Q: The target is an HPt domain-containing protein from Paracoccaceae.

Target sequence: MIRQPFNDISPDEADADLSQALGLAQAMFVELIVERIMAFEAYRKLASLSDQPQLEMAKIADIAHKISGVGATLGFGKAGALAAELDRAISDNPARLANPDYLKQVVDPRLEALLDELESLLDA

Starting minibinder: DEFKEEIKKIAEKFEKMAISLIKKNDLSKEDYIKLLISFYKALKAFAKKHNYPVSTKELIRLVRSVMKELRDDKEDTKEEKKFFKKIKKLQ

Predicted starting complex, target first:
Amino acid sequence: MIRQPFNDISPDEADADLSQALGLAQAMFVELIVERIMAFEAYRKLASLSDQPQLEMAKIADIAHKISGVGATLGFGKAGALAAELDRAISDNPARLANPDYLKQVVDPRLEALLDELESLLDA
Amino acid sequence: DEFKEEIKKIAEKFEKMAISLIKKNDLSKEDYIKLLISFYKALKAFAKKHNYPVSTKELIRLVRSVMKELRDDKEDTKEEKKFFKKIKKLQ
């Protein structure tokens, strides 16, 4: 039997309280998904209309960073991993954000993958 | 299909209205995002009021599809870039 630290450590009422708290955090994560999808789409559109797309891309990276920070812990590991890939593509390559080919070939596919995963979590 | 086409037309009208407000300096880039979220909420309320059975996933998928079509339309993109360029000049 394989045991996870949080789910299997305490067999008493504290274990039930932890499970309830985790469930509430998961519900909040899902509740934010719509707002985050809309923000991603909006910032991507604004970046396409901007002389300085790096500003909008930084906003995209900020949202992705928040998802990656909690995704695995809350049981949304695929979303967290995809968000981390998107964040790194933007945050680690600031000079490349001025290059439309980089945005189209590297950033956009990573954003699409994350958006597809976030969408899949709605009403599952 | 008729609901999907109606939502597409509403989304296109919304996008054109938002761009028009940006032209008038009545809408900031930050407010555009809030307006897009408000549009989604209004669309969800519209579907519920008319008892149209659409899930959150389906509605988001539809909105993403509209955004993709607007992004892939090079003629719309050129018009939008011309608009923002004019706005930049007036400032």

A: All structures and effects on binding here are computed predictions, not measurements.

Q: With K57Y, is the binder predicted to be stronger or weaker?

A: Weaker. Binder K57, in helix 3, lies against target E119, S120 and L122 and hydrogen-bonds to the backbone near the target's C-terminus. With tyrosine, no reliable complex emerges. A rigid ring may fit this spot less well than a flexible polar chain. The starting sequence remains the working design.

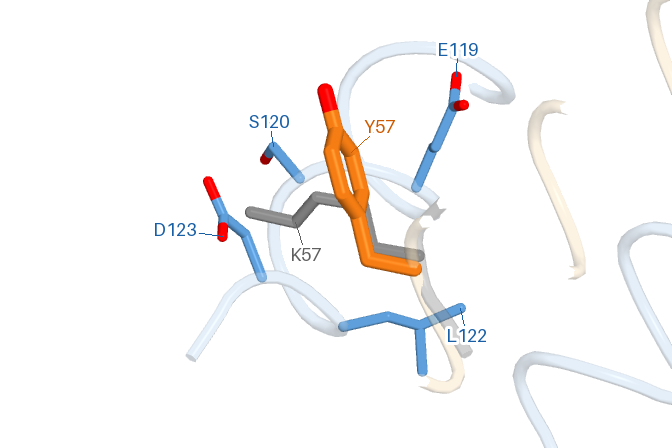
K57Y beside target E119, S120, L122 and D123, with the old side chain gray, the new one orange and target residues blue. Only one of the repeated predictions is pictured each time, with dashes for its possible hydrogen bonds; a bond that most other predictions lack is treated as absent in the text.

Q: Do Y40L and S55H together give better predicted affinity than the working design has?

A: No, poorer, and the binder's placement becomes uncertain. Its Y40, in helix 2, covers target V34 and M38, while its loop residue S55 grazes target D123. Leucine may cover that hydrophobic patch less fully, or histidine may crowd the target's tail. Neither substitution is kept.

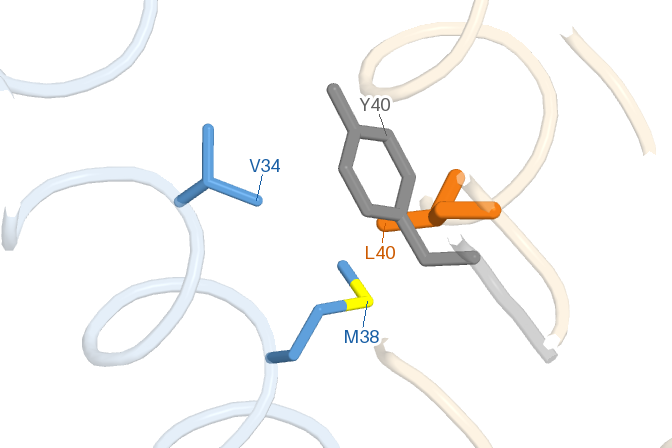
Y40L with target V34 and M38.

Q: Does R64G improve the modelled affinity?

A: No, it drops sharply, leaving no dependable pose. Binder R64, in helix 3, rests on target I37 and L115, hydrogen-bonds to the L115 backbone, and forms salt bridges with E41, E112, D116 and E119. Glycine offers this acidic cluster nothing and may also loosen the helix. Arginine stays.

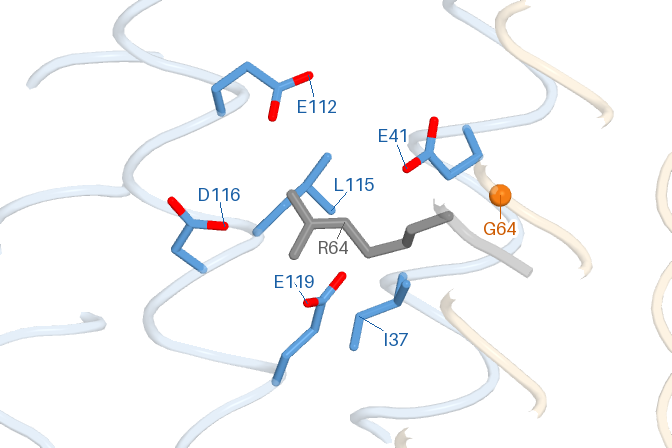
R64G with target I37, E41, E112, L115, D116 and E119.

Q: What is the expected effect of I60L on binding?

A: It is expected to diminish binding. Binder I60, in helix 3, nestles against target V34, I37 and L122. Leucine trades L122 for M38, and binder R71 loses its salt bridges to target E41 and E112. Side-chain shape seems to matter here as well as hydrophobicity, so isoleucine is retained.

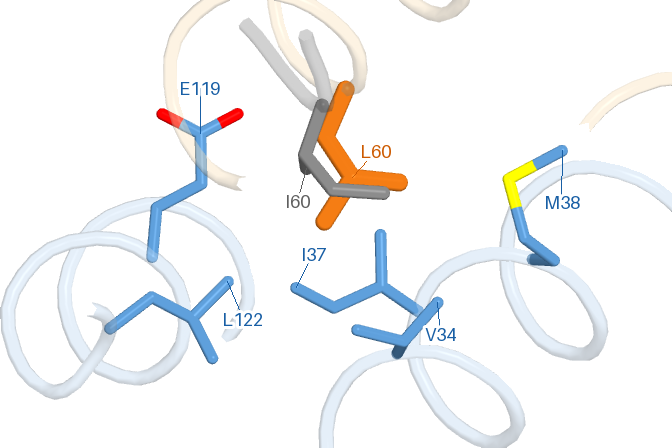
I60L with target V34, I37, M38, E119 and L122.

Q: Would I37K with K57Q make a stronger or weaker binder in the predictions?

A: Stronger. At binder position 37, in helix 2, isoleucine touches target E35 and M38, whereas lysine touches only M38. Binder Q57 hydrogen-bonds to the backbone of target E119, keeps L122 and D123, and reaches A124. Binder S55 also gains a hydrogen bond to the D123 backbone. A better grip on the tail is plausible, but neither substitution can take sole credit. Both enter the working design.

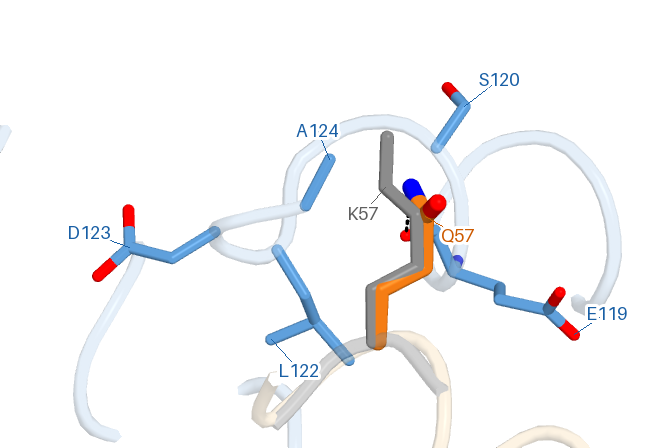
K57Q with target E119, S120, L122, D123 and A124.

Q: Does the variant with L36V and T56S have better computed affinity than the working design?

A: No, poorer. Binder L36, in helix 2, spans target M38 and A42, but valine reaches only A42. Binder T56, in helix 3, sits against target L122, which serine merely brushes. Both substitutions trim away nonpolar surface, so either could be responsible, and neither is adopted.

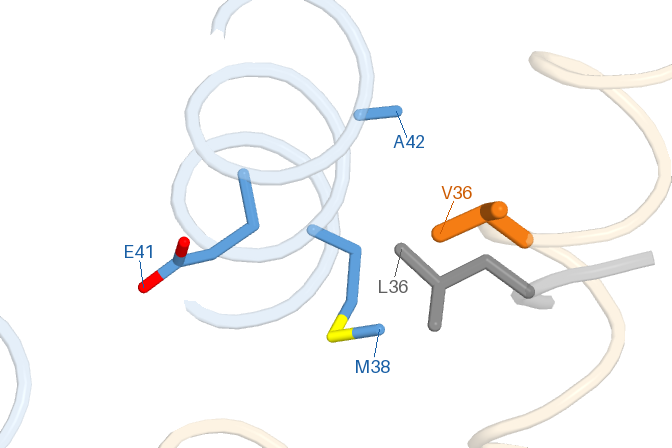
L36V with target M38, E41 and A42.

Q: Does predicted affinity improve with Y32F and M67R?

A: No, it falls steeply, and the complex is no longer well defined. Binder Y32, in helix 2, lies across target A42, K45 and L46, and binder M67, in helix 3, meets target E41 and K45. Phenylalanine removes a hydroxyl, while arginine brings positive charge near K45, where a neutral chain may fit better. Their effects cannot be separated, and both are discarded.

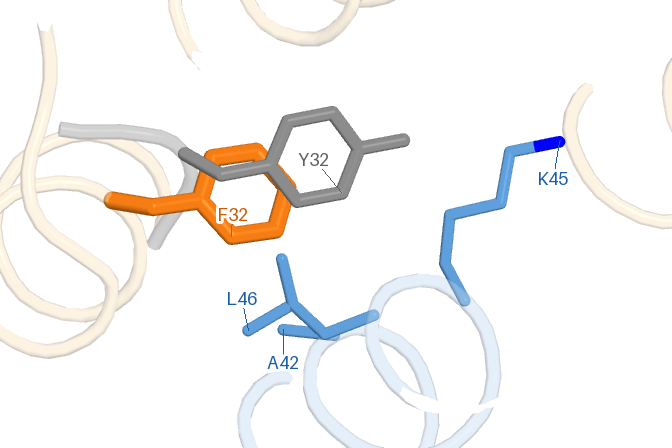
Y32F with target A42, K45 and L46.

Q: What is R61K expected to do to binding?

A: Essentially nothing. In the binder's helix 3, lysine leans on target E119 and forms a salt bridge with it, just as arginine does. Either long, positive side chain appears to serve. The working design keeps R61.

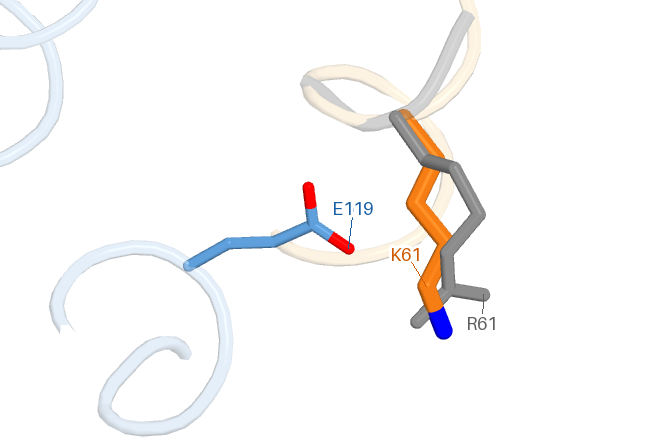
R61K with target E119.

Q: With N25W and S55W, is the modelled binder stronger or weaker?

A: Much weaker, with no trustworthy placement. Both are binder loop positions. N25 has no lasting target contact, but S55 hydrogen-bonds to the backbone of target D123 and touches A124. Tryptophan may be too bulky there, which would also fit the earlier histidine variant, though each comes with another substitution. The pair is dropped.

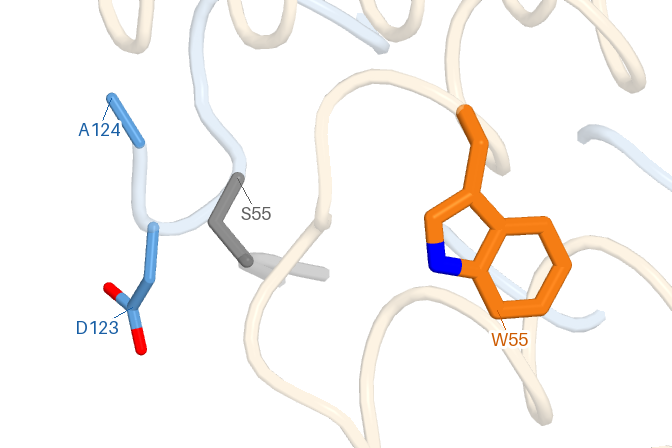
S55W, with the variant laid onto the earlier design's pose, beside target D123 and A124.

Q: Do K29S and L36A give better predicted affinity than the working design has?

A: No, far poorer. Binder K29, in helix 2, rests on target L46 and forms a salt bridge with E56; serine loses both and touches Y43 instead. Alanine at binder position 36 keeps target M38 but loses A42. Helix 2 probably needs the reach of the longer side chains, so both originals stay.

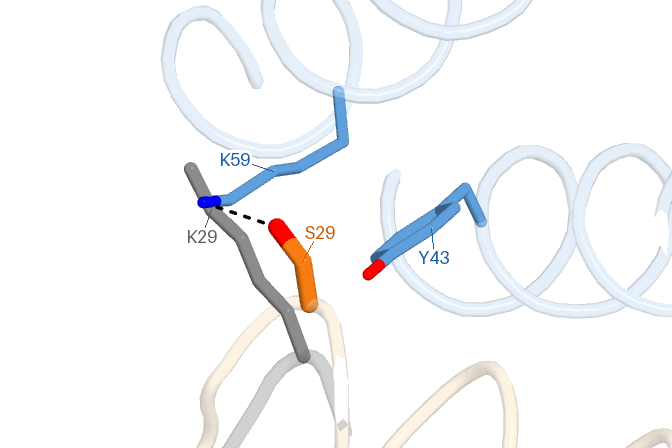
K29S, with the old binder laid onto the new pose, near target Y43 and K59.

Q: Does F83Y improve the computed affinity?

A: Yes, it improves. Binder position 83, in helix 4, makes no consistent target contact as either phenylalanine or tyrosine, so the contacts do not explain the gain. The added hydroxyl might influence how the binder's own helices settle. Y83 joins the working design.

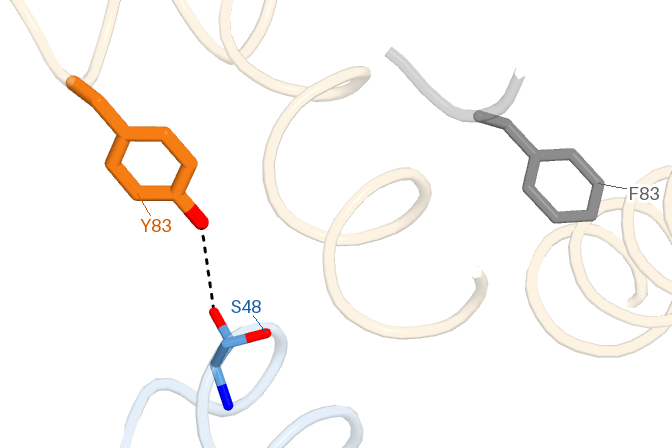
F83Y, with the old binder laid onto the new pose, near target S48.

Q: What effect are I33Y and M67D expected to have?

A: They are expected to diminish binding greatly, and no convincing pose remains. Binder I33, in helix 2, fits against target A42 and Y43, where tyrosine may be too large. Aspartate replaces the binder's M67 with a short, negative side chain beside target E41, inviting repulsion. Either could do the damage, and neither is kept.

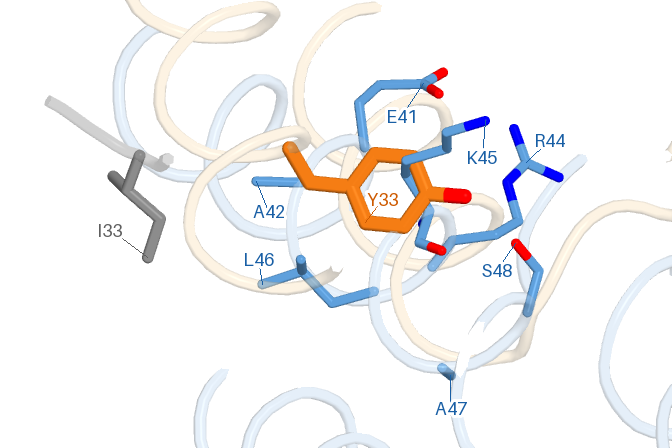
I33Y, with the variant laid onto the earlier design's pose, beside target E41, A42 and R44 through S48.

Q: Are K13V and E15D predicted to make a stronger or weaker binder?

A: Much weaker. Both lie in the binder's helix 1, without stable target contacts before or after. Elsewhere, target M38 loses binder K37 and gains binder V63, which hardly explains so large a fall. Valine and aspartate both favor helices less than the residues they replace, so the fold may suffer. The working design is unchanged.

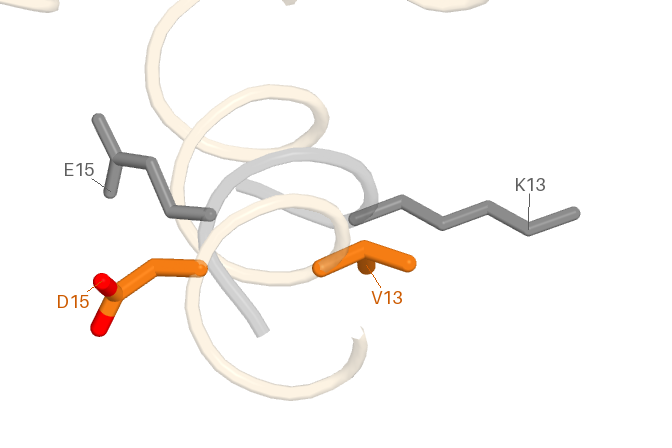
K13V and E15D, with no target residue close enough to be drawn.

Q: Does R64T give better modelled affinity than the working design has?

A: No, far poorer, and the binding position is unresolved. Threonine is short and neutral, so it cannot replace the binder arginine's salt bridges to target E41, E112, D116 and E119. Taken with the glycine result, this suggests that length, positive charge or both are needed. R64 remains.

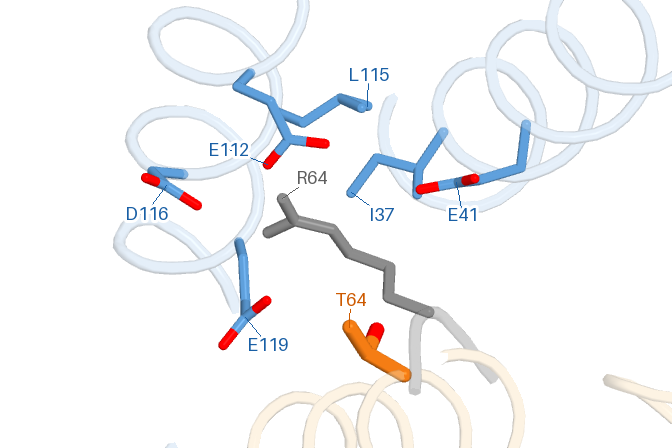
R64T, with the variant laid onto the earlier design's pose, among target I37, E41, E112, L115, D116 and E119.

Q: Does L27T improve predicted affinity?

A: Yes, affinity improves. Binder L27, in the loop before helix 2, only skims target L46, and threonine has no persistent target contact. No new interaction at this position accounts for the gain, though a smaller, polar residue may suit the loop better. T27 is carried forward.

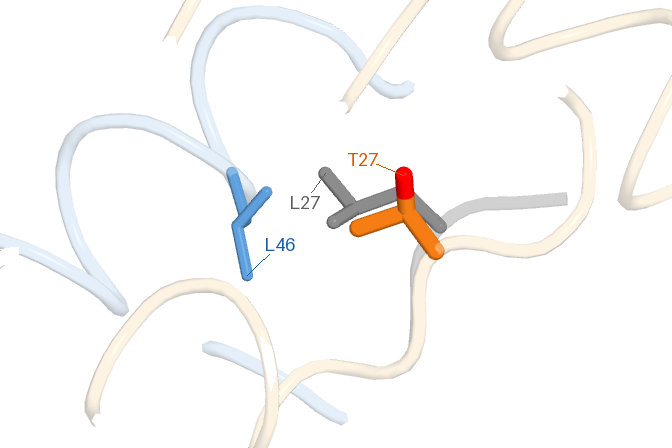
L27T with target L46.

Q: What is the expected effect of V63F?

A: It is expected to diminish binding substantially. Binder V63, in helix 3, has no regular target contact in the working design. Phenylalanine reaches target M38 and E41, but binder L36 loses M38, K29 loses target Y43, and T56 loses its backbone hydrogen bond to target D123. The ring seems to wedge in at its neighbors' expense, so valine stays.

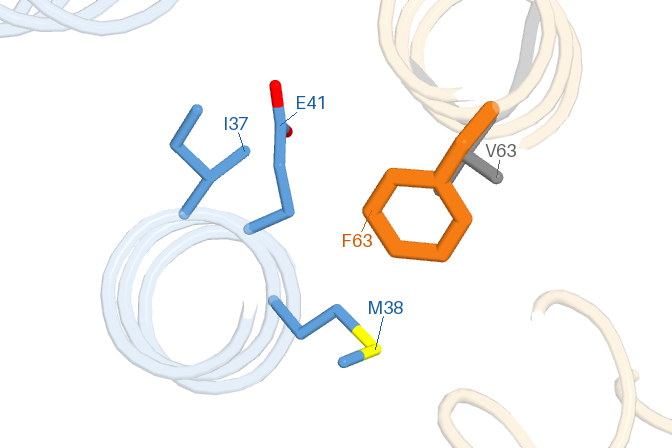
V63F with target I37, M38 and E41.

Q: With K29A and R64G, is the predicted binder stronger or weaker?

A: Far weaker, without a credible pose. Alanine removes the side chain that binder K29 lays along target Y43 and L46 and pairs with E56. Glycine again strips away the salt bridges of binder R64. Since R64G alone is so damaging in the predictions, this says little about K29A. Both are set aside.

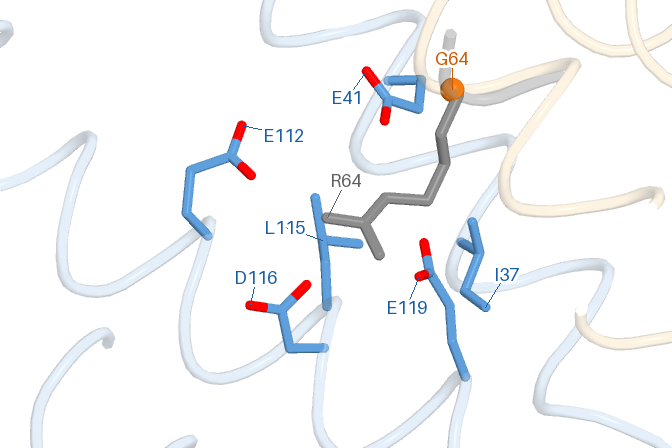
R64G with target I37, E41, E112, L115, D116 and E119.

Q: Do E15D and S28T give better computed affinity than the working design has?

A: No, about equal. Neither binder position, 15 in helix 1 or 28 in a loop, holds a target contact before or after. The hydrogen bond to the backbone of target D123 passes from binder T56 to S55. The tolerance of E15D here points toward K13V as the earlier problem, although the accompanying substitutions differ. Neither change is retained.

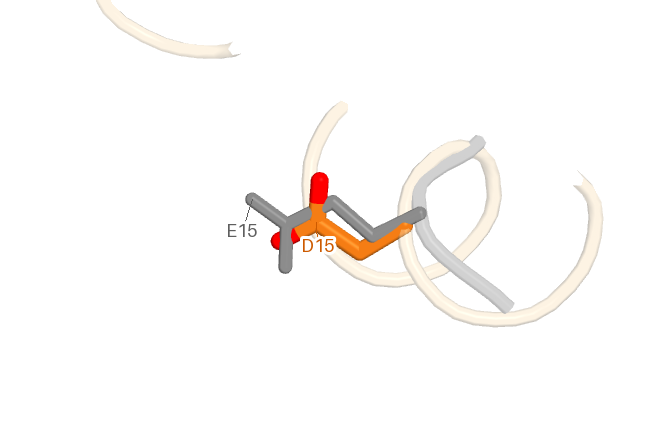
E15D, with no target residue close enough to be drawn.

Q: Which design is best overall?

A: The working design carrying L27T, I37K, K57Q and F83Y. It is predicted to bind far better than the start, with a confidently modelled interface.

Its sequence: DEFKEEIKKIAEKFEKMAISLIKKNDTSKEDYIKLLKSFYKALKAFAKKHNYPVSTQELIRLVRSVMKELRDDKEDTKEEKKYFKKIKKLQ

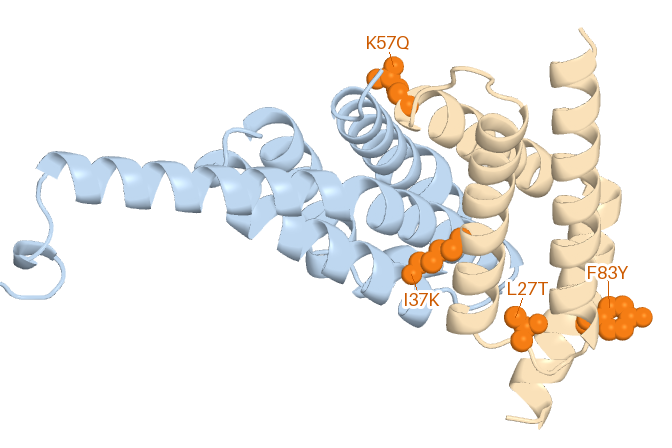
The whole final complex, with the target pale blue, the binder pale orange and side chains that differ from the start as orange spheres.

Q: What does this target want from a binder?

A: Most clearly, the predictions favor arginine at binder position 64, facing target E41, E112, D116 and E119. Binder R71 adds salt bridges to this cluster, and position 61 accepts arginine or lysine opposite target E119.

They also favor a close nonpolar fit, with binder I60 against target V34, I37 and L122. Binder Y32, I33, L36 and Y40 cover the target helix from V34 to L46, flanked by K29 pairing with target E56 and neutral M67 against target E41 and K45. The evidence for these residues, I60 aside, comes from paired substitutions.

At the target's tail, the favored arrangement is a small S55, with T56 and Q57 hydrogen-bonding to the target backbone. K37 accompanies Q57, while T27 and Y83 help for reasons the contacts leave open.

The predictions argue against shortening binder R64, swapping I60 for leucine, or putting aromatic bulk at 57 or 63. More tentatively, they disfavor large residues at 55, smaller ones at 29 or 36, charge at 67, and valine at 13.